A binder to this site had to cover a partly hydrophobic helical surface while satisfying the acidic side chains and exposed backbone at its edges. The target was a bacterial trigger factor C-terminal domain-containing protein, and the binder an antibody Fv. All structures and binding outcomes here were predicted, and none was measured.

Target: MNKEMSLDVALDIIGTLRMMKIDEISEEKDENRKKILQKELSVLNTEEKIANGLLQFEVSENVRLSVMDKIENYYAPKLKAYYAAQ

Starting antibody: VH: QVQLQQSGPRLVRPSQTLSLTCAISGDSVNSAHVFWSWIRQSPSRGLEWLGRTARGPIPIDDYAVSVKSRITVNPDTSRNQFTLQLNSVTPEDTALYYCARSQIRIFPSSKKSYYWGQGTLVTVSS VL: QSALTQPASVSGSPGQSITISCTGTSSDMGDDNHISWYQQHPDKAPKVLLYEVSKRPSGVSSRFSGSKSGNTASLTISGLQAEDQADYHCSSRADEEPWVFGGGTKLTVL

The predicted pose of the binder on its target:
Amino acid sequence: MNKEMSLDVALDIIGTLRMMKIDEISEEKDENRKKILQKELSVLNTEEKIANGLLQFEVSENVRLSVMDKIENYYAPKLKAYYAAQ
Amino acid sequence: QVQLQQSGPRLVRPSQTLSLTCAISGDSVNSAHVFWSWIRQSPSRGLEWLGRTARGPIPIDDYAVSVKSRITVNPDTSRNQFTLQLNSVTPEDTALYYCARSQIRIFPSSKKSYYWGQGTLVTVSS
Amino acid sequence: QSALTQPASVSGSPGQSITISCTGTSSDMGDDNHISWYQQHPDKAPKVLLYEVSKRPSGVSSRFSGSKSGNTASLTISGLQAEDQADYHCSSRADEEPWVFGGGTKLTVL
């Protein structure tokens, strides 16, 4: 079974990353770095909406599953490494 | 306000399993972004971290290399507590055992909080 | 053997400043900012004074400050008071374990 992550868990992970990015932007003084961080936040915002089904237009199930896969296999390991480093 | 209350036996015989309990008030053992840990202290080795668990969407279970083959840290949602099980104890496991809560700091602007239990002195002897 | 090296004891007089060092290897302390300091009075659990090298939890006096240079972290206690007499421990993250501790330093206030 390749689908192991529930939607609730996926939304918690990407939601945590969004909030971390928002906090990082608020602390950043350098305008060039802030622009980079804002672009990263825009990507996270879009991906959360795709996963949660909150876009104003339908996305294909393949696109939504691709985002769910990225949350499980890219974002979750990054967040886990961050937690483990504490 | 978070409080950690420890309980468990004060005397354990060699080769048996040491079991200690840490009851949590003011927080949930399932709270996200928290580590629940066990640490011990002895005159010969000082403070020694044993293991930790984190619940929620990013579960983590880590154990110290020196005890990894013998230790389990188990959360218990129904009783809002977490336990230490240390198998096959020897007199070298005699120590003052503490449970602890530490916050995983996910926001650079926020502060961390730490709470420790009162300690349980466990003697391992015949 | 403790992973982090602290002096066994230090002493100072009321009103003075003292510094306690904590030295590890580059693998235990290099670029890692997860250095913490703990105060422990007799028969009490350790209390966190500092985390992430120099940050204070709420309720900890500004007389406690911390720094790190290379593989050595330092706790400085300014305006030394009688109640500062205690054991002080440092901790860091290591490659294989999230917490390694120093051997502790006994501070005597004369």

Residues are numbered sequentially along each chain, with H: marking the heavy chain, L: the light chain and no prefix the target. Initially, all three heavy-chain loops converged on Tyr83, CDR-H3 also reached Met20 and Asp23, and the light chain met the terminal Ala85 and Gln86.

## Position H:108

Phenylalanine in place of H:Pro108 ranked better and became the running best. Proline had rested against Asp23, whereas phenylalanine hydrogen-bonded to it through the backbone and lay against Glu24 and Glu27. Freeing a backbone NH, which proline lacks, probably helped.

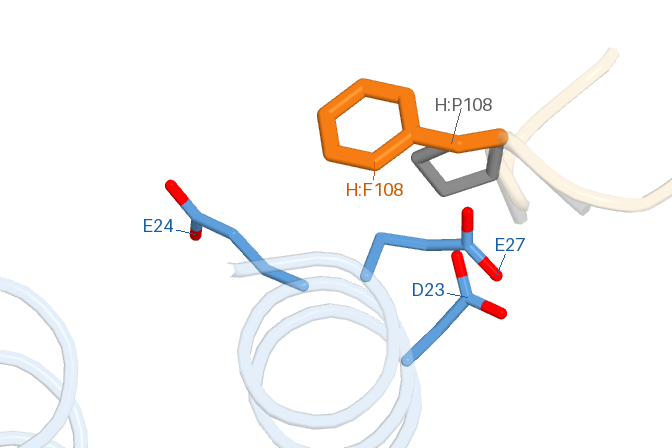
Phenylalanine (orange, new) in place of H:Pro108 (gray, old), with target residues Asp23, Glu24 and Glu27 (blue). Dashes in these pictures mark polar contacts in a single prediction; the discussion ignores those that don't recur across predictions.

## Position H:106

With phenylalanine in place of H:Ile106, predicted affinity fell sharply. Isoleucine had nestled against Met20 and Tyr83, and the mutant could not be reliably positioned. The ring may have been too large for that space.

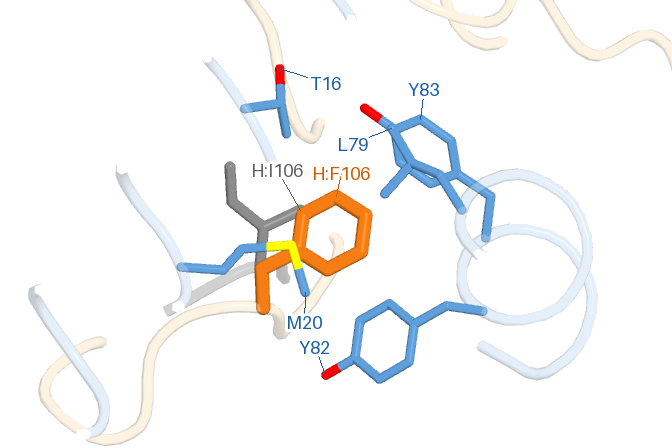
Phenylalanine in place of H:Ile106, with Thr16, Met20 and Tyr83.

## Positions H:35 and H:52

Alanine in place of H:Phe35, with tryptophan in place of H:Arg52, ranked far worse. No dependable binding geometry emerged. Phenylalanine had contacted Tyr83 and arginine had hydrogen-bonded to the Ala84 and Gln86 backbone, so either loss could have been responsible.

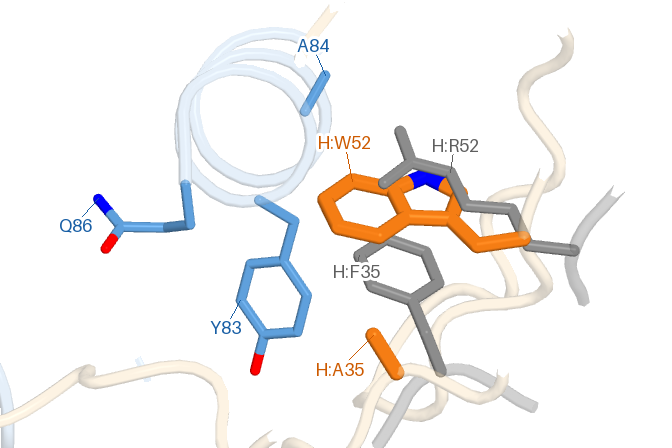
Alanine and tryptophan in place of H:Phe35 and H:Arg52, with Tyr83, Ala84 and Gln86.

## Positions H:58 and H:108

Valine in place of H:Ile58 and arginine in place of H:Phe108 were together predicted to bind better, and both were kept. Valine retained isoleucine's partners, including Ile13, Leu79 and Tyr83. Arginine preserved the backbone bond to Asp23 and brought a plausibly helpful positive charge near Glu27, although neither mutation was tested alone.

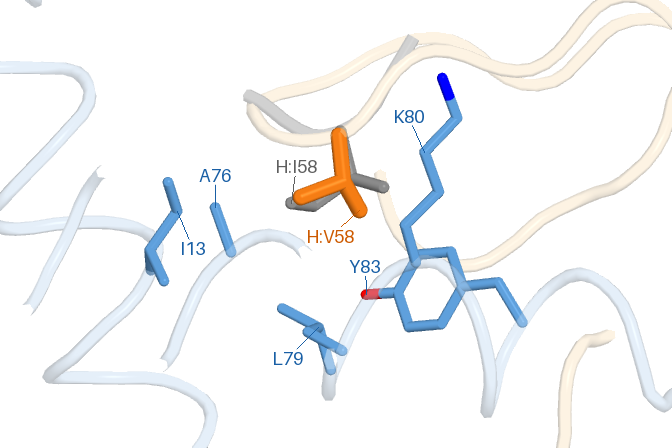
Valine in place of H:Ile58, with Ile13, Leu79 and Tyr83.

## Position H:56

Serine in place of H:Gly56 left predicted affinity essentially unchanged and was not adopted. Glycine had no steady contact, and serine only grazed Tyr83. Gains and losses elsewhere apparently cancelled.

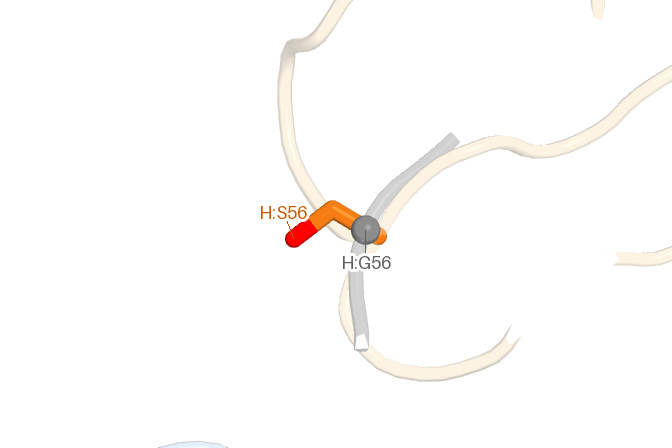
Serine in place of H:Gly56, with no target residue near enough to draw.

## Positions H:60, H:105 and H:107

Leucine in place of H:Ile60, proline in place of H:Arg105 and leucine in place of H:Phe107 raised predicted affinity, giving a new running best. H:Leu60 still covered Lys80, Tyr83 and Ala84. Proline kept the backbone bond to Tyr82 but traded that to Gln86 for packing, while H:Leu107 held Met19 and Asp23 and released Met20. New hydrogen bonds joined H:His33 to Thr16 and the H:Gly56 backbone to Tyr83, suggesting a better overall fit that no single mutation could be credited with.

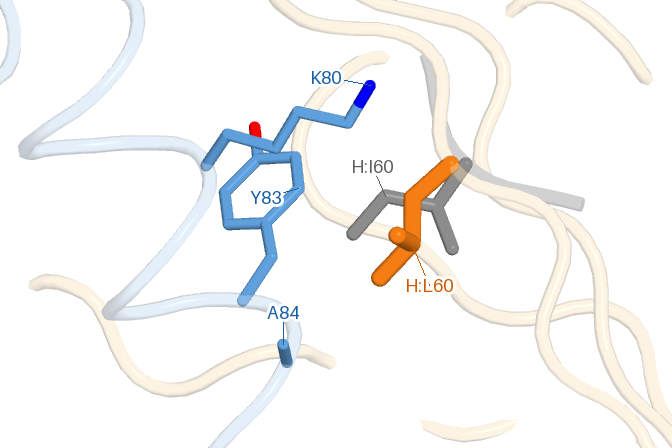
Leucine in place of H:Ile60, with Lys80, Tyr83 and Ala84.

## Position H:33

Asparagine in place of H:His33 was inferior by the score. Histidine had hydrogen-bonded to both Thr16 and Tyr83. Asparagine reached only Tyr83, perhaps being too short to bridge them.

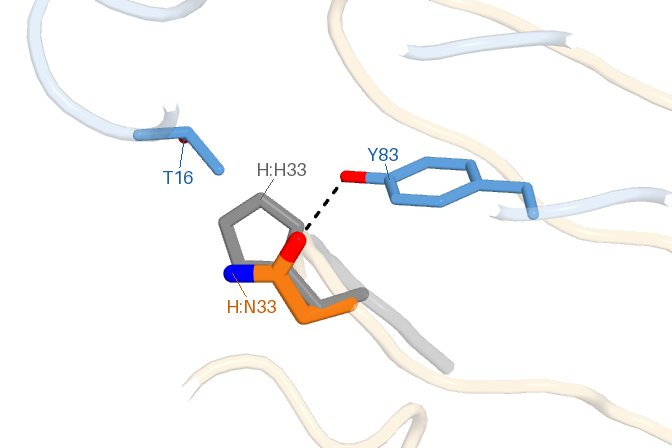
Asparagine in place of H:His33, with Thr16 and Tyr83.

## Position H:105

Leucine in place of H:Pro105 was expected to reduce affinity. The backbone bond to Tyr82 survived, but packing against Gln86 disappeared, as did the recently gained hydrogen bonds of H:His33 and H:Gly56. Proline's rigidity may have kept the loop well seated.

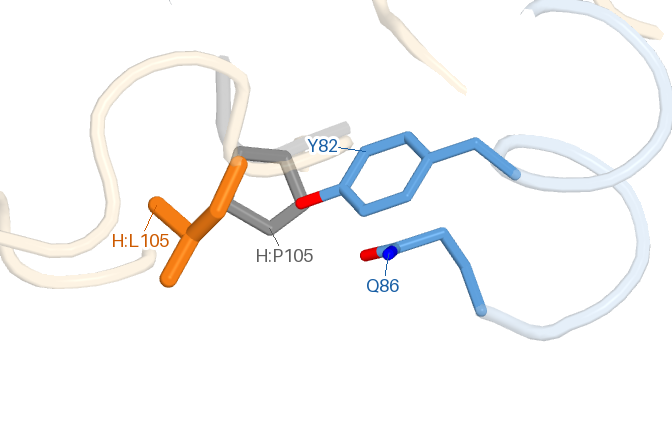
Leucine in place of H:Pro105, with Tyr82 and Gln86.

## Positions H:60 and H:104

Tryptophan in place of H:Leu60, with leucine in place of H:Ile104, ranked far worse. Tryptophan kept the same partners, while H:Leu104 stayed on Tyr83 and exchanged Tyr82 for Gln86. However, H:His33 lost its bond to Tyr83, H:Phe35 its packing there, and H:Arg52 its bond to Ala84. Added bulk or altered branching may have displaced them.

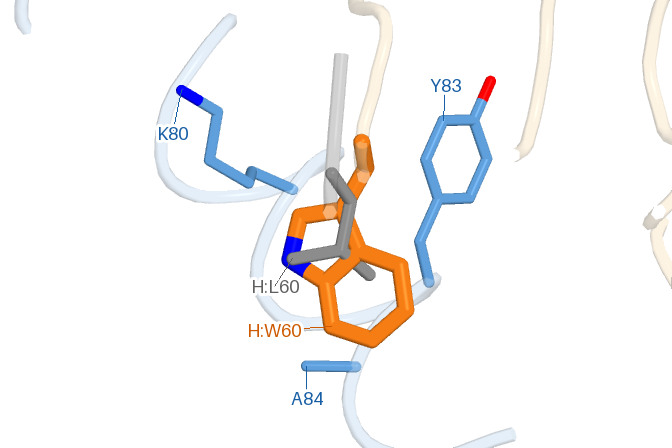
Tryptophan in place of H:Leu60, with Lys80, Tyr83 and Ala84.

## Positions L:93 and L:98

The design with phenylalanine in place of L:Arg93 and threonine in place of L:Pro98 was predicted to bind worse. Phenylalanine leaned on Ala85 and Gln86 but could not reproduce arginine's hydrogen bonds to the Ala84 and Ala85 backbone. This seemed the likelier cause, since threonine forfeited only a glancing contact with Gln86.

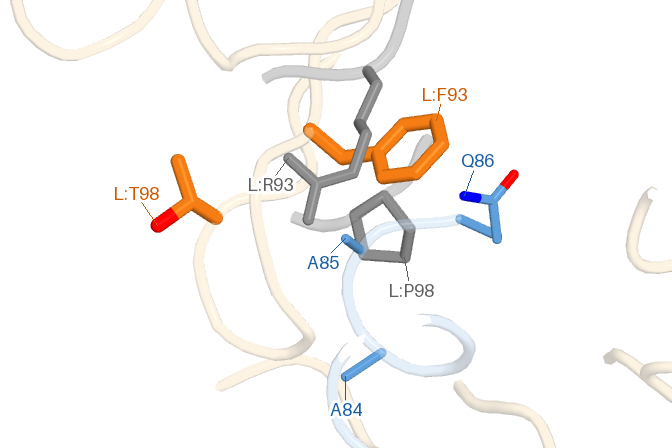
Phenylalanine and threonine in place of L:Arg93 and L:Pro98, with Ala84, Ala85 and Gln86.

## Position H:60

Glutamate in place of H:Leu60 lowered predicted affinity. It stayed against Lys80 without forming a salt bridge and left Tyr83 and Ala84, suggesting that nonpolar coverage mattered more here than complementary charge.

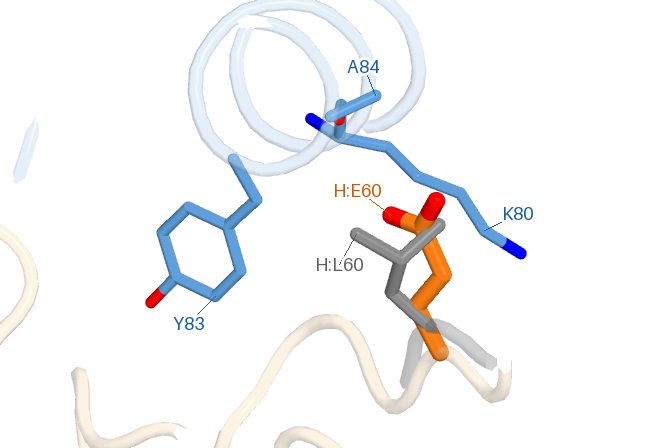
Glutamate in place of H:Leu60, with Lys80, Tyr83 and Ala84.

## Position H:35

Leucine in place of H:Phe35 ranked worse. Packing against Tyr83 gave way to a faint touch on Gln86, and L:Arg93 lost its bond to Ala84. Hydrophobicity without the ring's reach appeared insufficient.

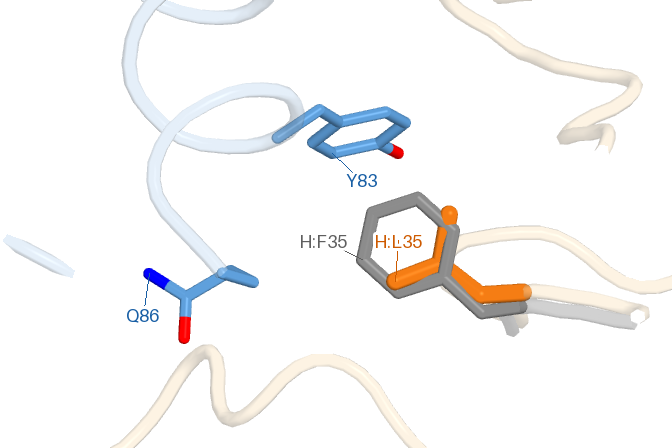
Leucine in place of H:Phe35, with Tyr83 and Gln86.

## Position H:108 revisited

With tryptophan in place of H:Arg108, predicted affinity fell steeply. The Asp23 backbone bond and Glu27 contact persisted, so local contacts did not explain the drop. Lost charge may have contributed, as may a shift that cost H:His33 its bond to Thr16 and parted H:Ala54 and H:Gly56 from Tyr83.

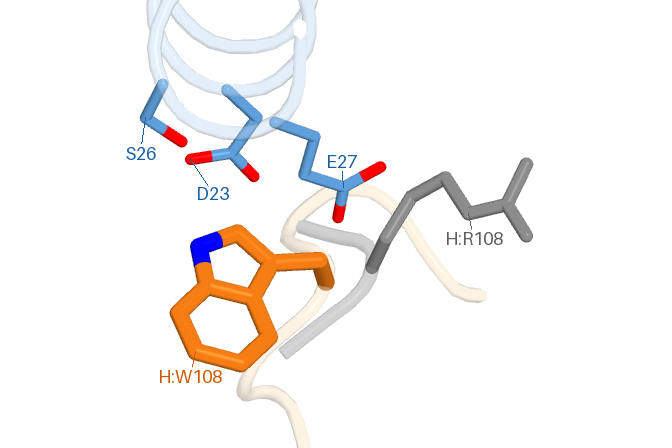
Tryptophan in place of H:Arg108, with Asp23, Ser26 and Glu27.

## Position H:56 revisited

Serine in place of H:Gly56 was this time superior by the score and joined the running best. It kept the backbone bond to Tyr83, which had been absent at the earlier attempt, and neighbouring H:Pro57 gained contact with Leu79. Serine may have steadied a loop conformation established by the intervening mutations.

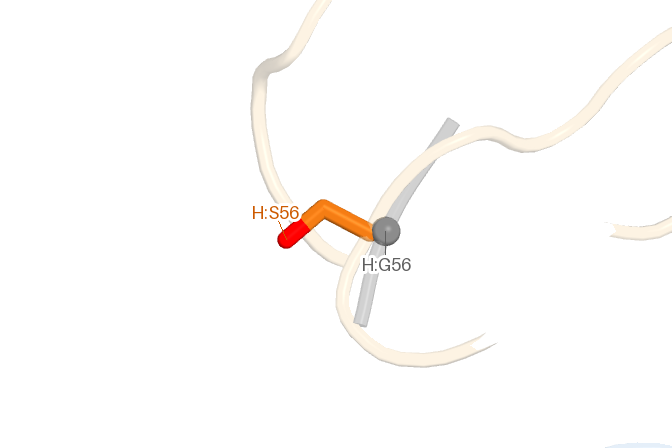
Serine in place of H:Gly56, with no target residue near enough to draw.

## Positions H:52 and H:106

Glutamate in place of H:Arg52, with threonine in place of H:Ile106, ranked far worse. The complex could not be modelled with confidence. Glutamate could not donate arginine's hydrogen bonds to the target backbone, and threonine offered less nonpolar surface to Thr16 and Met20, but their effects were not separated.

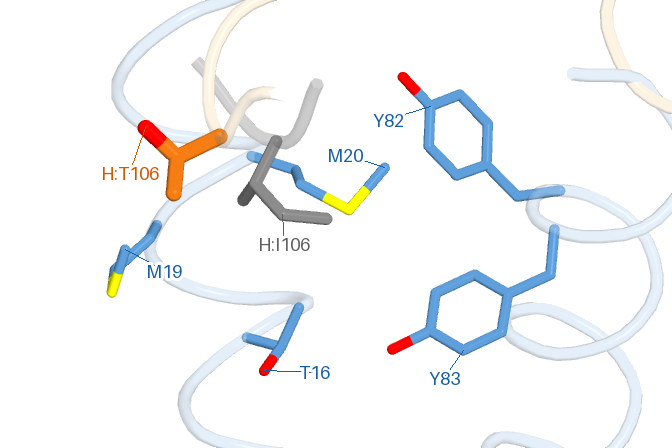
Threonine in place of H:Ile106, overlaid on the earlier design's pose, with Thr16, Met20 and Tyr83.

## Positions H:56, H:104 and H:107

Isoleucine in place of H:Ser56, leucine in place of H:Ile104 and histidine in place of H:Leu107 were together expected to reduce affinity greatly. H:Ile56 lost the backbone bond, merely brushing Asp12 and Tyr83, and the more polar H:His107 kept Asp23 but lost Met19. H:Leu104 added contact with Gln86, which apparently did not compensate.

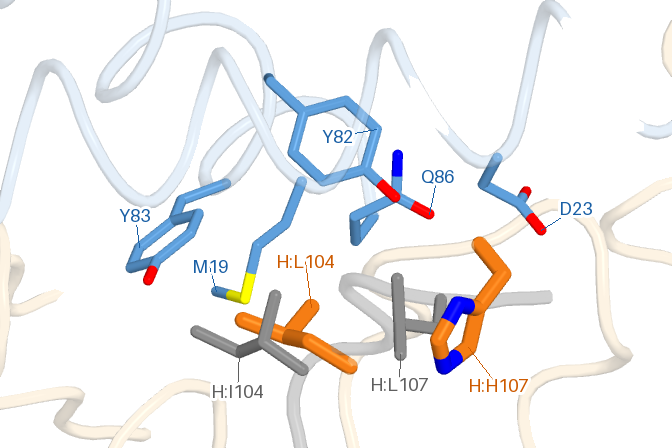
Leucine and histidine in place of H:Ile104 and H:Leu107, with Met19, Asp23, Tyr83 and Gln86.

## Positions H:105, H:107 and H:108

Arginine in place of H:Pro105, phenylalanine in place of H:Leu107 and proline in place of H:Arg108 restored the original CDR-H3, which was predicted to bind far worse. H:Arg105 lost Gln86 and H:Phe107 lost Asp23. H:Pro108 gave up the backbone bond to Asp23 and a salt bridge that arginine had by then formed with Glu27, consistent with a need for polar pairing there.

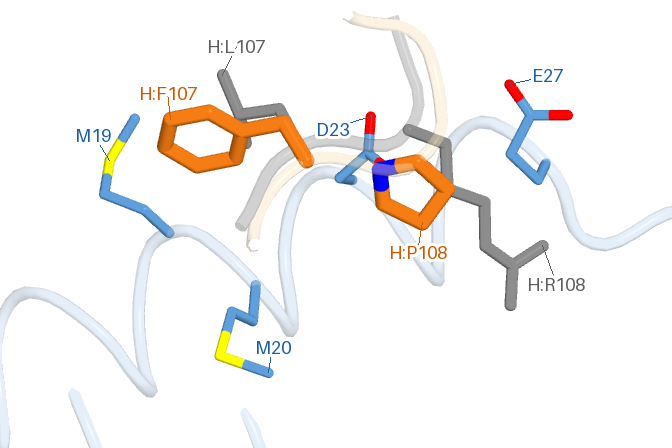
Phenylalanine and proline in place of H:Leu107 and H:Arg108, with Met19, Met20, Asp23 and Glu27.

## What the predictions favored

The best design, which ranked far better than the start, carried the new residues H:Ser56, H:Val58, H:Leu60, H:Pro105, H:Leu107 and H:Arg108.

Final antibody: VH: QVQLQQSGPRLVRPSQTLSLTCAISGDSVNSAHVFWSWIRQSPSRGLEWLGRTARSPVPLDDYAVSVKSRITVNPDTSRNQFTLQLNSVTPEDTALYYCARSQIPILRSSKKSYYWGQGTLVTVSS VL: QSALTQPASVSGSPGQSITISCTGTSSDMGDDNHISWYQQHPDKAPKVLLYEVSKRPSGVSSRFSGSKSGNTASLTISGLQAEDQADYHCSSRADEEPWVFGGGTKLTVL

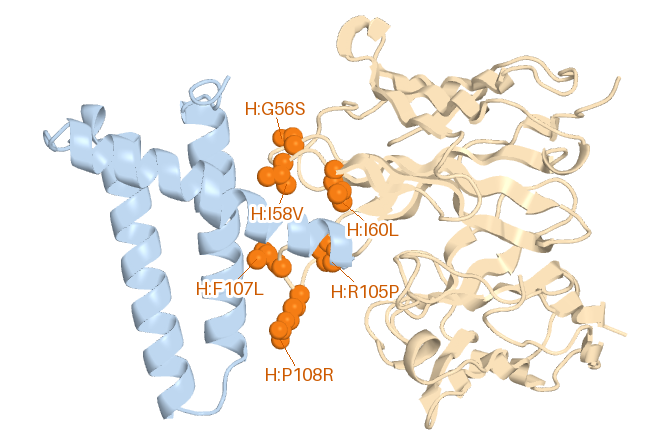
The final complex, with the target pale blue, the antibody pale orange and mutated side chains as orange spheres.

The predictions favored surrounding Tyr83 with an aromatic ring at H:35, a histidine bridging to Thr16 at H:33, a small residue at H:56, and moderate aliphatic side chains at H:58, H:60 and H:104. The target's terminal backbone was best met by hydrogen-bonding arginines at H:52 and L:93. In CDR-H3, the preferred pattern was proline at H:105, isoleucine and leucine at H:106 and H:107 against the methionines, and arginine at H:108, offering its backbone to Asp23 and its charge to Glu27.

Single mutations argued against phenylalanine at H:106, tryptophan at H:108, glutamate at H:60, leucine at H:105 and smaller residues at H:33 or H:35. The case against replacing H:Arg52, H:Ile104 or L:Arg93, or enlarging H:Leu60, rested on combined mutations and was less certain.